Designing a minibinder against a Pseudofrankia protein

The target is a helicase-associated domain-containing protein from unclassified Pseudofrankia.

Target sequence, possibly a single domain: MSAPPDPAAEAEAAEFERGLHAIRVHAAGHGTTEVPHGYVDESGFPLAVWVAVQREAHLEQRLGDARRAALVRLPGWRWLWRLSARLDRCDLLRPHSELENDSSQAR

Starting binder: QRWRAGWVVHKYEFTINGERYAVYVPSPKDATDAEIEKQALRVMRLLPPPIRALSKDGETVMTVFDDNDNEIATYRFDVKKNTLRRID

Structure prediction before any mutation:
């Protein structure tokens, strides 16, 4: 018999998978993972909050490698928004993810 | 564990070395001025070291917006001392 699962870890994993599904649906419909910071999707999921939670976890070096990998594959995903007109309107040859890639931190 | 029902996202905008940034922070809907100030300090501490090193001036103005894009606080931030004061 295996050790009992950690209910908090299971709940957190389920929340991540639900949010990942929601942001994938959003990206499919809009072509981007850019989400207005008050946005709630049509199913009532508070997608903007969920996205902010993932970004904060990454900045605090608490986001696991598998989750980070899943998010960075999303179109237009960014960990930190640079609002410079050059970065927002130019192609993304130098995305702000380069500022975060030196933080290949495992947690 | 940080995400909870009833939370909103506040936007913290600031400029470092001529580049504008926004950090989106999940927050209780009824966060107090003191809690927002604490979050503002945390936002600056959480920036990756290369971004913090870009601030040669040592000061920036940080504006906090609620989830409807209303300005709810403005701070002058001393990046080197990691201190702030409200200026709105």
């Amino acid at each position: 018999m295996s050790a009992p699962p950690d209910p908090a870890a299971e709940a957190e994993a389920a929340e991540f998978e639900r949010g990942l599904h929601a942001i994938r649906v959003h990206a499919a419909g809009h072509g981007t993972t850019e989400v207005p910071h008050g946005y709630v999707d049509e199913s009532g999921f508070p997608l903007a909050v969920w996205v902010a939670v993932q970004r904060e976890a990454h900045l605090e070096q608490r986001l696991g490698d598998a989750r980070r990998a899943a998010l960075v594959r999303l179109p237009g995903w960014r960990w930190l928004w640079r609002l410079s007109a050059r970065l927002d309107r130019c192609d993304l040859l130098r995305p702000h993810s380069e500022l975060e890639n030196d933080s290949s931190q495992a947690r | 564990q940080r995400w909870r029902a009833g939370w909103v996202v506040h936007k913290y905008e600031f400029t470092i070395n001529g580049e504008r940034y926004a950090v989106y922070v999940p927050s209780p809907k009824d966060a107090t001025d003191a809690e927002i100030e604490k979050q503002a300090l945390r936002v600056m501490r959480l920036l990756p070291p290369p971004i913090r090193a870009l601030s040669k001036d040592g000061e920036t103005v940080m504006t906090v917006f609620d989830d409807n894009d209303n300005e709810i606080a403005t701070y002058r931030f001393d990046v080197k001392k990691n201190t702030l004061r409200r200026i709105d």

All structures and outcomes here are computed rather than measured, so read every effect on binding as a prediction.

Round 1. In the binder's second strand, R20 and A22 form backbone hydrogen bonds with target L83 and W81 respectively, and both rest against L83. What does R20F + A22D do?

Result: The pair is predicted to be tolerated, with no clear gain, so the starting design remains the template, the best so far on which each round builds. The binder shifts and loses both backbone bonds, along with the hydrogen bond from its E19 to target S84. New contacts, binder D22 with target R82 and binder Y21 with target L83, may compensate.

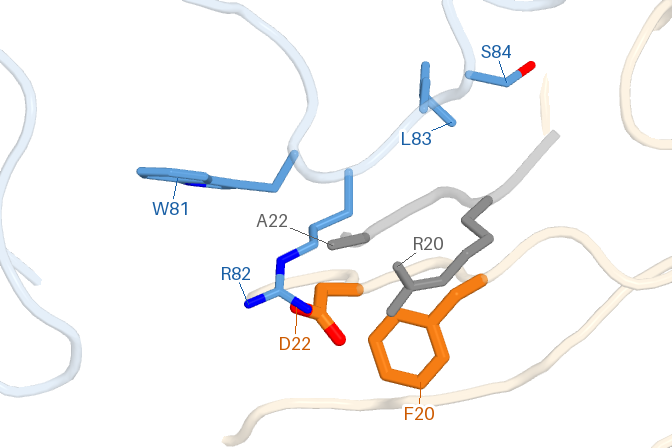
R20F + A22D near target W81, R82, L83 and S84, with old side chains gray, new ones orange and target residues blue. Dashes in these pictures mark polar contacts in a single prediction; some don't hold up in repeat predictions, and the text doesn't count them.

Round 2. On the same strand, binder Y24 lies against target H37 and W81. How does Y24R fare?

Result: It comes out behind in the prediction and is dropped. The binder cannot be placed reliably, but a flexible, charged side chain may be a poor substitute for a ring beside these aromatic residues.

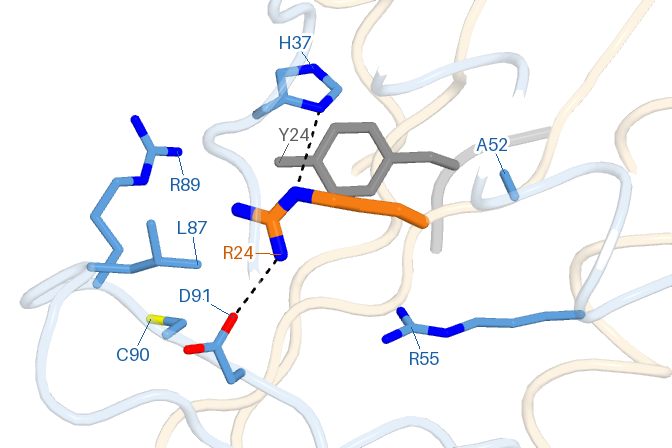
Y24R with target residues including H37, A52 and R55.

Round 3. Binder R20 pairs with target L83, while V43, in the binder's first helix, has no consistent contact with the target. What follows from R20L + V43Y?

Result: The variant is predicted to bind more tightly and becomes the template. L20 keeps the backbone bond and contact with target L83. Y43 reaches target E56 and L59 and hydrogen-bonds to E56, as binder Q39 now does too. Target H37 loses its packing with binder K11 and its hydrogen bond with binder D69. Tyrosine's longer reach is a plausible source of the gain, though neither replacement is tested alone.

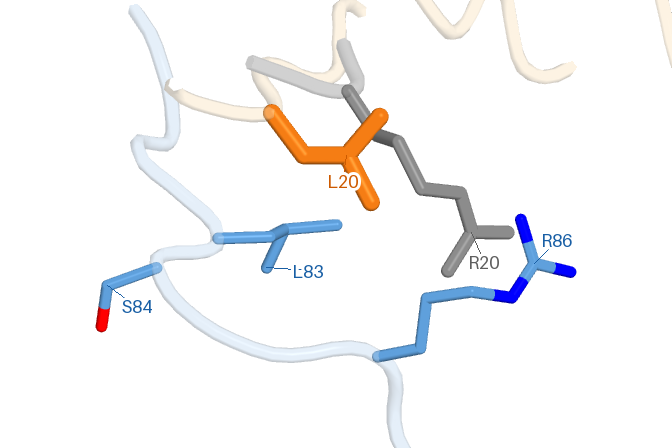
R20L beside target L83, S84 and R86.

Round 4. Binder K11, in the first strand, now only grazes target H37, while Y43 engages target E56 and L59. What would you expect of K11P + Y43F?

Result: It is far inferior by the score, and the template stays. No dependable binding geometry emerges. Proline can disrupt a strand, and phenylalanine lacks the hydroxyl for bonding to target E56, so either could be responsible.

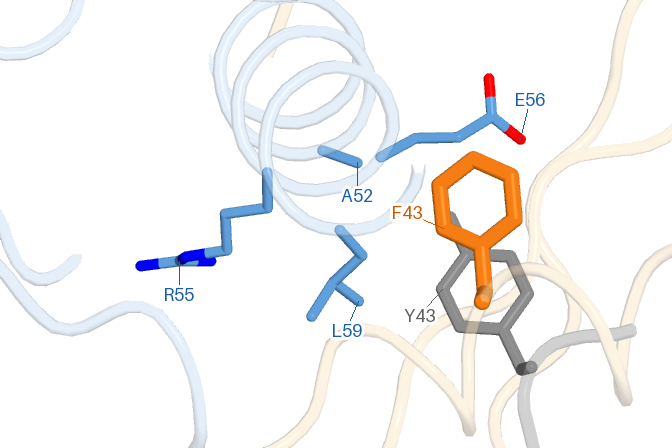
Y43F overlaid on the earlier pose, with target A52, R55, E56 and L59.

Round 5. Binder F14, in the first strand, brushes target L80, and P26, in the second, nestles against target A52, V53 and E56. Where does F14L + P26E land?

Result: Far behind in the prediction, with its placement uncertain, so it is discarded. Glutamate would bring negative charge close to target E56 and its nonpolar neighbors, while shrinking F14 might disturb the binder's own fold.

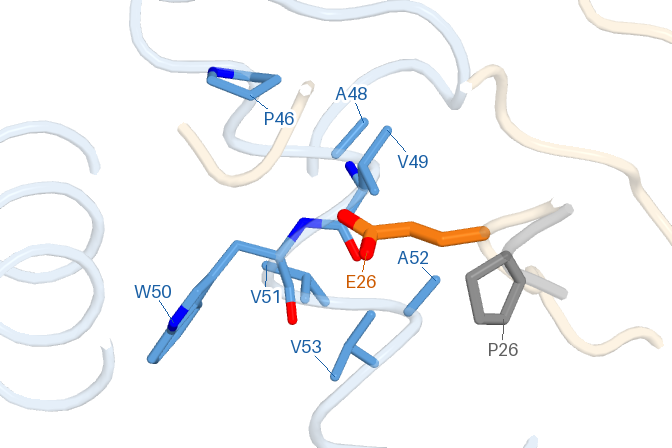
P26E overlaid on the earlier pose, with target residues including V49, A52 and V53.

Round 6. Binder K11 makes only glancing contact with target H37. What does K11Q do on its own?

Result: It is predicted to be very harmful and is not kept. The modeled complex is unreliable, and lysine's faint contact does not explain so large a loss. Since this position is sensitive by itself, round 4 cannot be blamed on Y43F with any certainty.

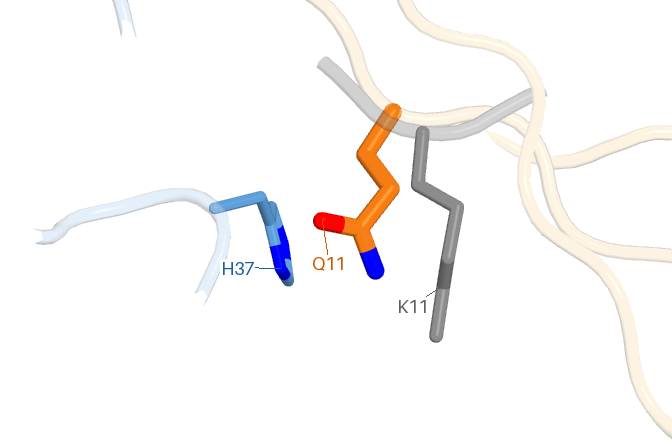
K11Q overlaid on the earlier pose, beside target H37.

Round 7. Binder loop residue W3 covers target E15, P46, V49, W50 and V53, and first-strand V9 meets target H37, A48, V49 and A52. How does W3V + V9L compare?

Result: It is predicted to bind more weakly and is set aside. V3 gains a backbone hydrogen bond to target E15 but leaves P46 and V53, and L9 loses target H37. The backbone bond from binder A22 to target W81 also goes. Fresh contacts from binder Q1 and R2 apparently do not make up for the altered fit.

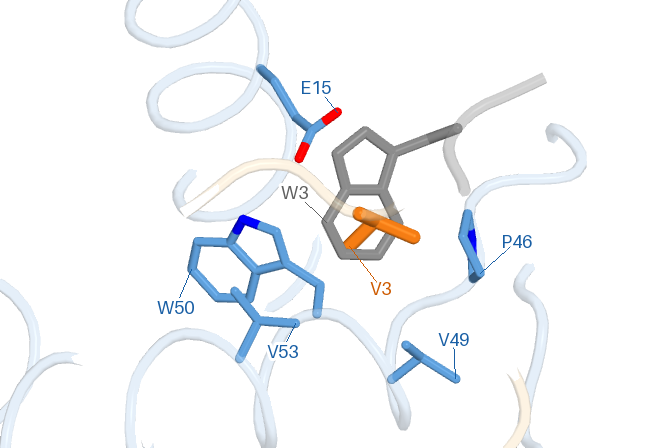
W3V with target E15, P46, V49, W50 and V53.

Round 8. D69, in a binder loop, sits just within reach of target H37. What comes of D69E?

Result: It is predicted to be harmless, and the template is unchanged. E69 has the same charge and the same marginal contact, which probably explains the similar outcome.

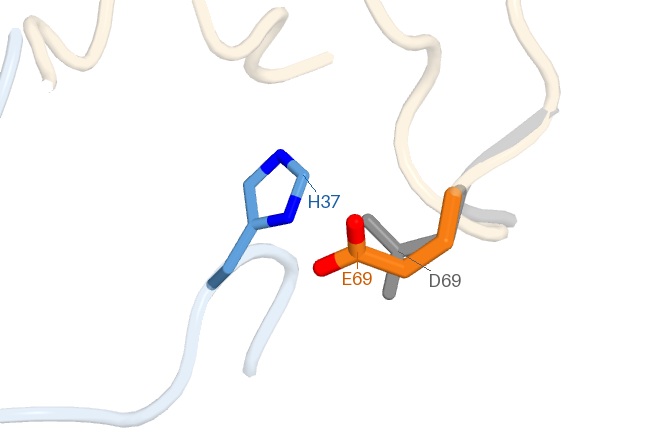
D69E beside target H37.

Round 9. In the binder's second strand, V25 skims target A52, and P26 contacts target A52, V53 and E56. What happens with V25F + P26N?

Result: The pair is predicted to be severely damaging and is rejected. There is no trustworthy arrangement to inspect. Phenylalanine may crowd the site, or asparagine may fail to supply proline's rigidity and nonpolar surface.

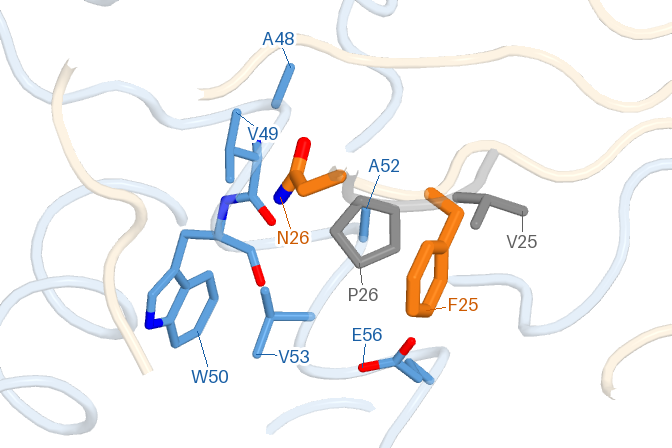
V25F + P26N overlaid on the earlier pose, with target residues including A52, V53 and E56.

Round 10. Binder W7, in the first strand, lightly touches target V49. How does W7F perform?

Result: It is inferior by the score, so W7 stays. F7 touches target V49 just as lightly, but binder V9 loses target A52. The larger ring may help position its neighbors.

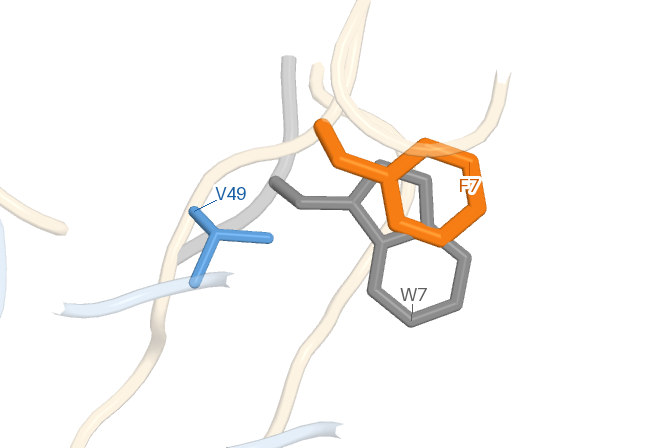
W7F beside target V49.

Round 11. R42, in the binder's first helix, forms salt bridges with target E56 and E60. What is the effect of R42G?

Result: Binding is predicted to be weaker, and R42 is retained. Glycine makes no lasting contact with the target. Losing the positive partner for these acidic residues is the likely cost, and glycine may also loosen the helix.

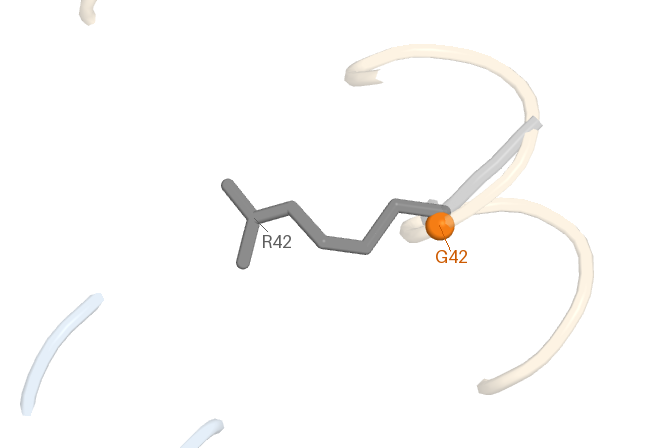
The site of R42G, with no target residue close enough to be drawn.

Round 12. Binder W3 spans the target patch around P46, V49 and W50, and P26 meets target A52, V53 and E56. What about W3P + P26A?

Result: It comes out far behind in the prediction and is not carried forward. Its docking is unresolved. Both replacements shrink side chains facing a largely nonpolar surface, which may explain the loss, but their shares cannot be separated.

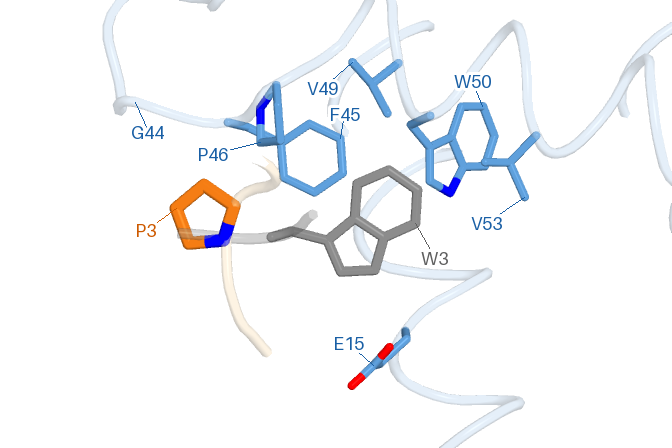
W3P with target residues including E15, P46, V49 and W50.

Round 13. Binder V25 has only slight contact with target A52. Where does V25E stand?

Result: It is far inferior by the score and is dropped, with no well-defined complex. The new charge might be repelled by target E56, or valine may be needed to support the binder's strand. A structural role would also fit round 9.

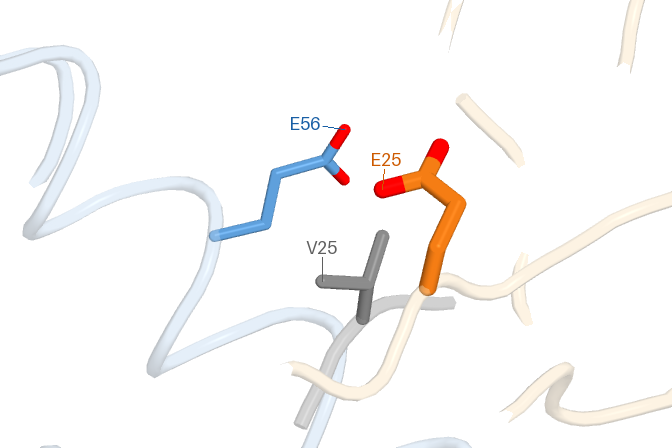
V25E near target E56.

Round 14. Binder L20 leans on target L83 and shares a backbone hydrogen bond with it. What does L20S bring?

Result: It is about level in the prediction, and the template keeps L20. Serine only skirts target L83 and S84. Leucine's contacts thus seem dispensable, which points indirectly to V43Y as the useful part of round 3.

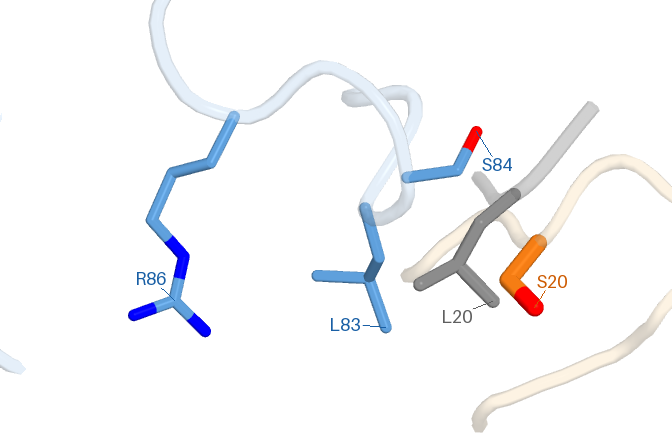
L20S beside target L83, S84 and R86.

Round 15. Binder V9 sits among target H37, A48, V49 and A52, while binder loop residue D67 just reaches H37. How does V9S + D67S turn out?

Result: It is predicted to be strongly harmful and is discarded. The binding position is uncertain. A small polar serine probably suits valine's mostly nonpolar surroundings poorly, although D67S could contribute.

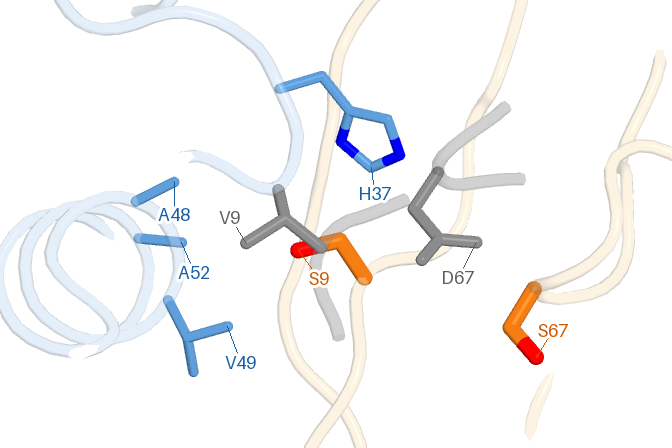
V9S + D67S with target H37, A48, V49 and A52.

Round 16. Binder W3 contacts target E15, P46, V49, W50 and V53, whereas binder K56, in a loop, has no regular target partner. What do you make of W3R + K56P?

Result: It is predicted to bind more weakly, leaving the template in place. R3 hardly reaches target E15 and P56 makes no stable contact, though binder K11 regains target H37. Uncovering the nonpolar patch would fit all the position 3 variants, but each carries a second replacement.

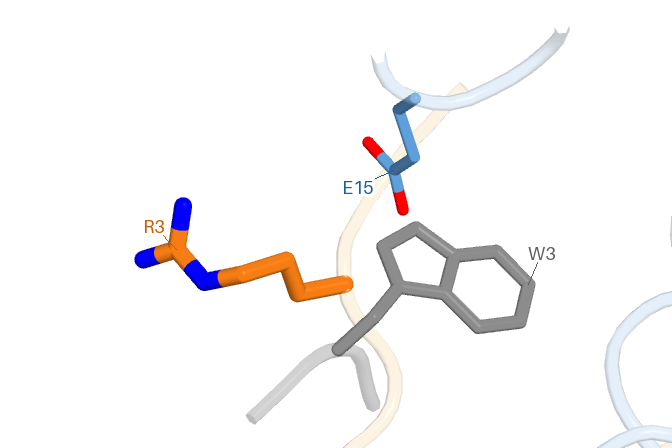
W3R near target E15.

Round 17. Binder E13, in the first strand, lies at the fringe of target L83. What does E13G do?

Result: It is predicted to be tolerated but is not adopted. G13 has no persistent target contact, and binder Q39 loses its bond to target E56, while binder I51 picks up target L92. These changes may roughly cancel.

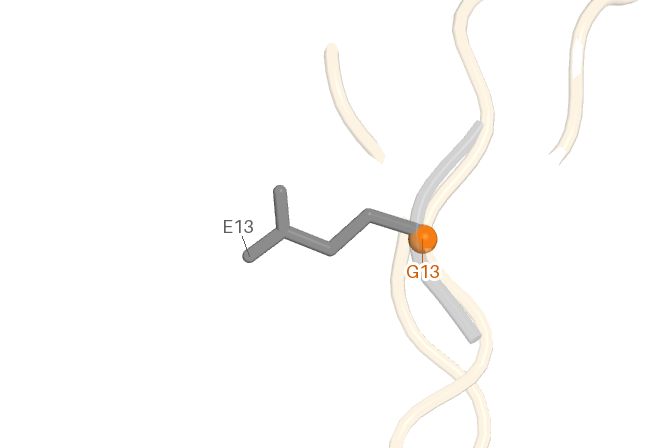
The site of E13G, with no target residue near enough to be shown.

Round 18. In the binder's second strand, V23 grazes target L80, and Y24 rests on target H37 and W81. How does V23S + Y24F fare?

Result: It is predicted to bind far more weakly and is rejected. The binder shifts, with S23 forming a backbone bond to target R82 and F24 keeping target W81 but not H37. Binder A22 loses its bond to target W81 and its contact with L83, and V9 loses target A52. The altered strand pairing may be the cost, and either replacement could cause it.

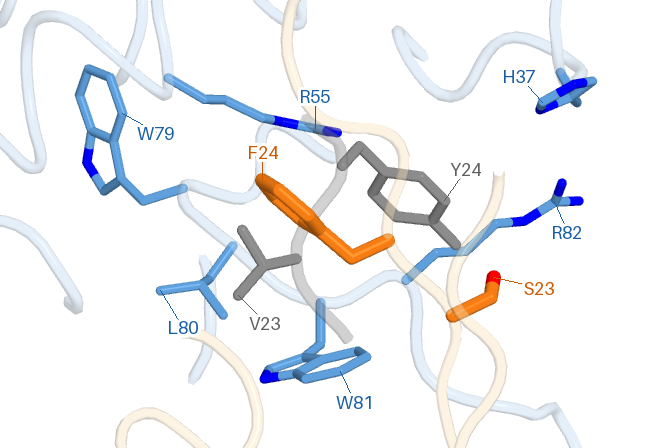
V23S + Y24F with target residues including H37, L80, W81 and R82.

Round 19. Binder loop residue R4 lies against target V53. What follows from R4Y?

Result: It is predicted to be advantageous and becomes the template. Y4 hydrogen-bonds to target E15 and spreads across E15, P46, V49, W50 and V53. Binder W3 gives up target W50 and V53, and binder K11 settles against target H37. Tyrosine likely suits this site because its ring covers nonpolar surface while its hydroxyl can bond at the acidic edge.

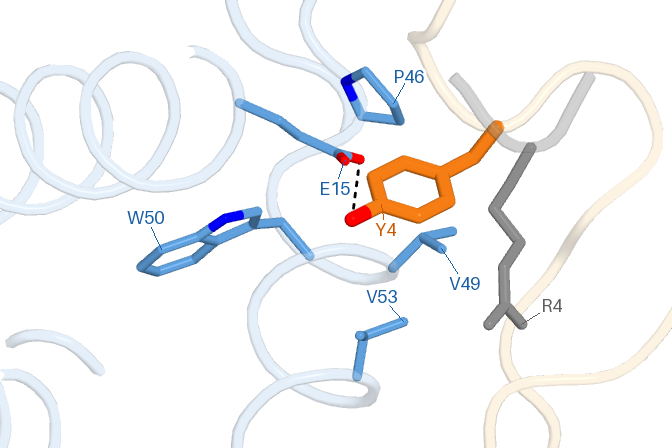
R4Y with target E15, P46, V49, W50 and V53.

The best design overall carries R4Y + R20L + V43Y. It is far superior to the start by the score, and its interface is predicted with confidence.

Final binder: QRWYAGWVVHKYEFTINGELYAVYVPSPKDATDAEIEKQALRYMRLLPPPIRALSKDGETVMTVFDDNDNEIATYRFDVKKNTLRRID

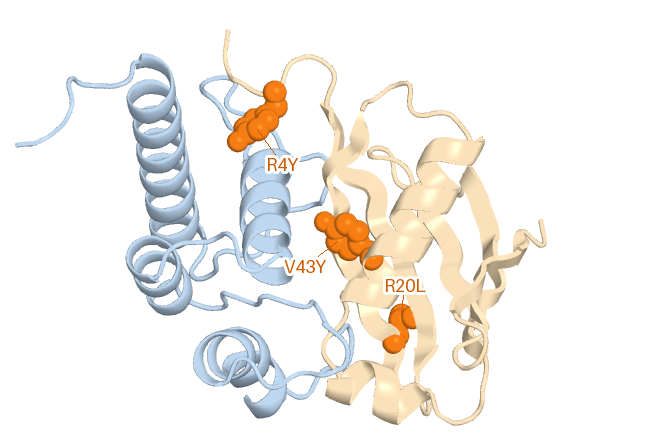
The final complex, with the target pale blue, the binder pale orange and side chains that differ from the start as orange spheres.

What, then, does this target want? The predictions favor aromatic cover for its nonpolar patch: binder W3 on target F45 and P46, and binder Y4 across P46, V49, W50 and V53 with a hydrogen bond to E15. They also favor keeping the compact, nonpolar binder V9 and P26 against the target helix around A52, though that evidence comes from paired replacements.

Along the binder's second strand, the favored design pairs the backbone of A22 with target W81 and sets Y24 against target H37 and W81. From the binder's helix, it offers a positive R42 to target E56 and E60, and a hydrogen-bonding Y43 that lies against target E56 and L59.

Binder positions 13, 20 and 69 appear forgiving of the replacements tried. The predictions argue against arginine at 24, glutamate at 25 and glycine at 42, and less directly against polar side chains at 9 or 26 and losing the ring at 3. They also favor leaving binder W7, K11 and V25 alone, since a residue with little target contact can still be costly to replace.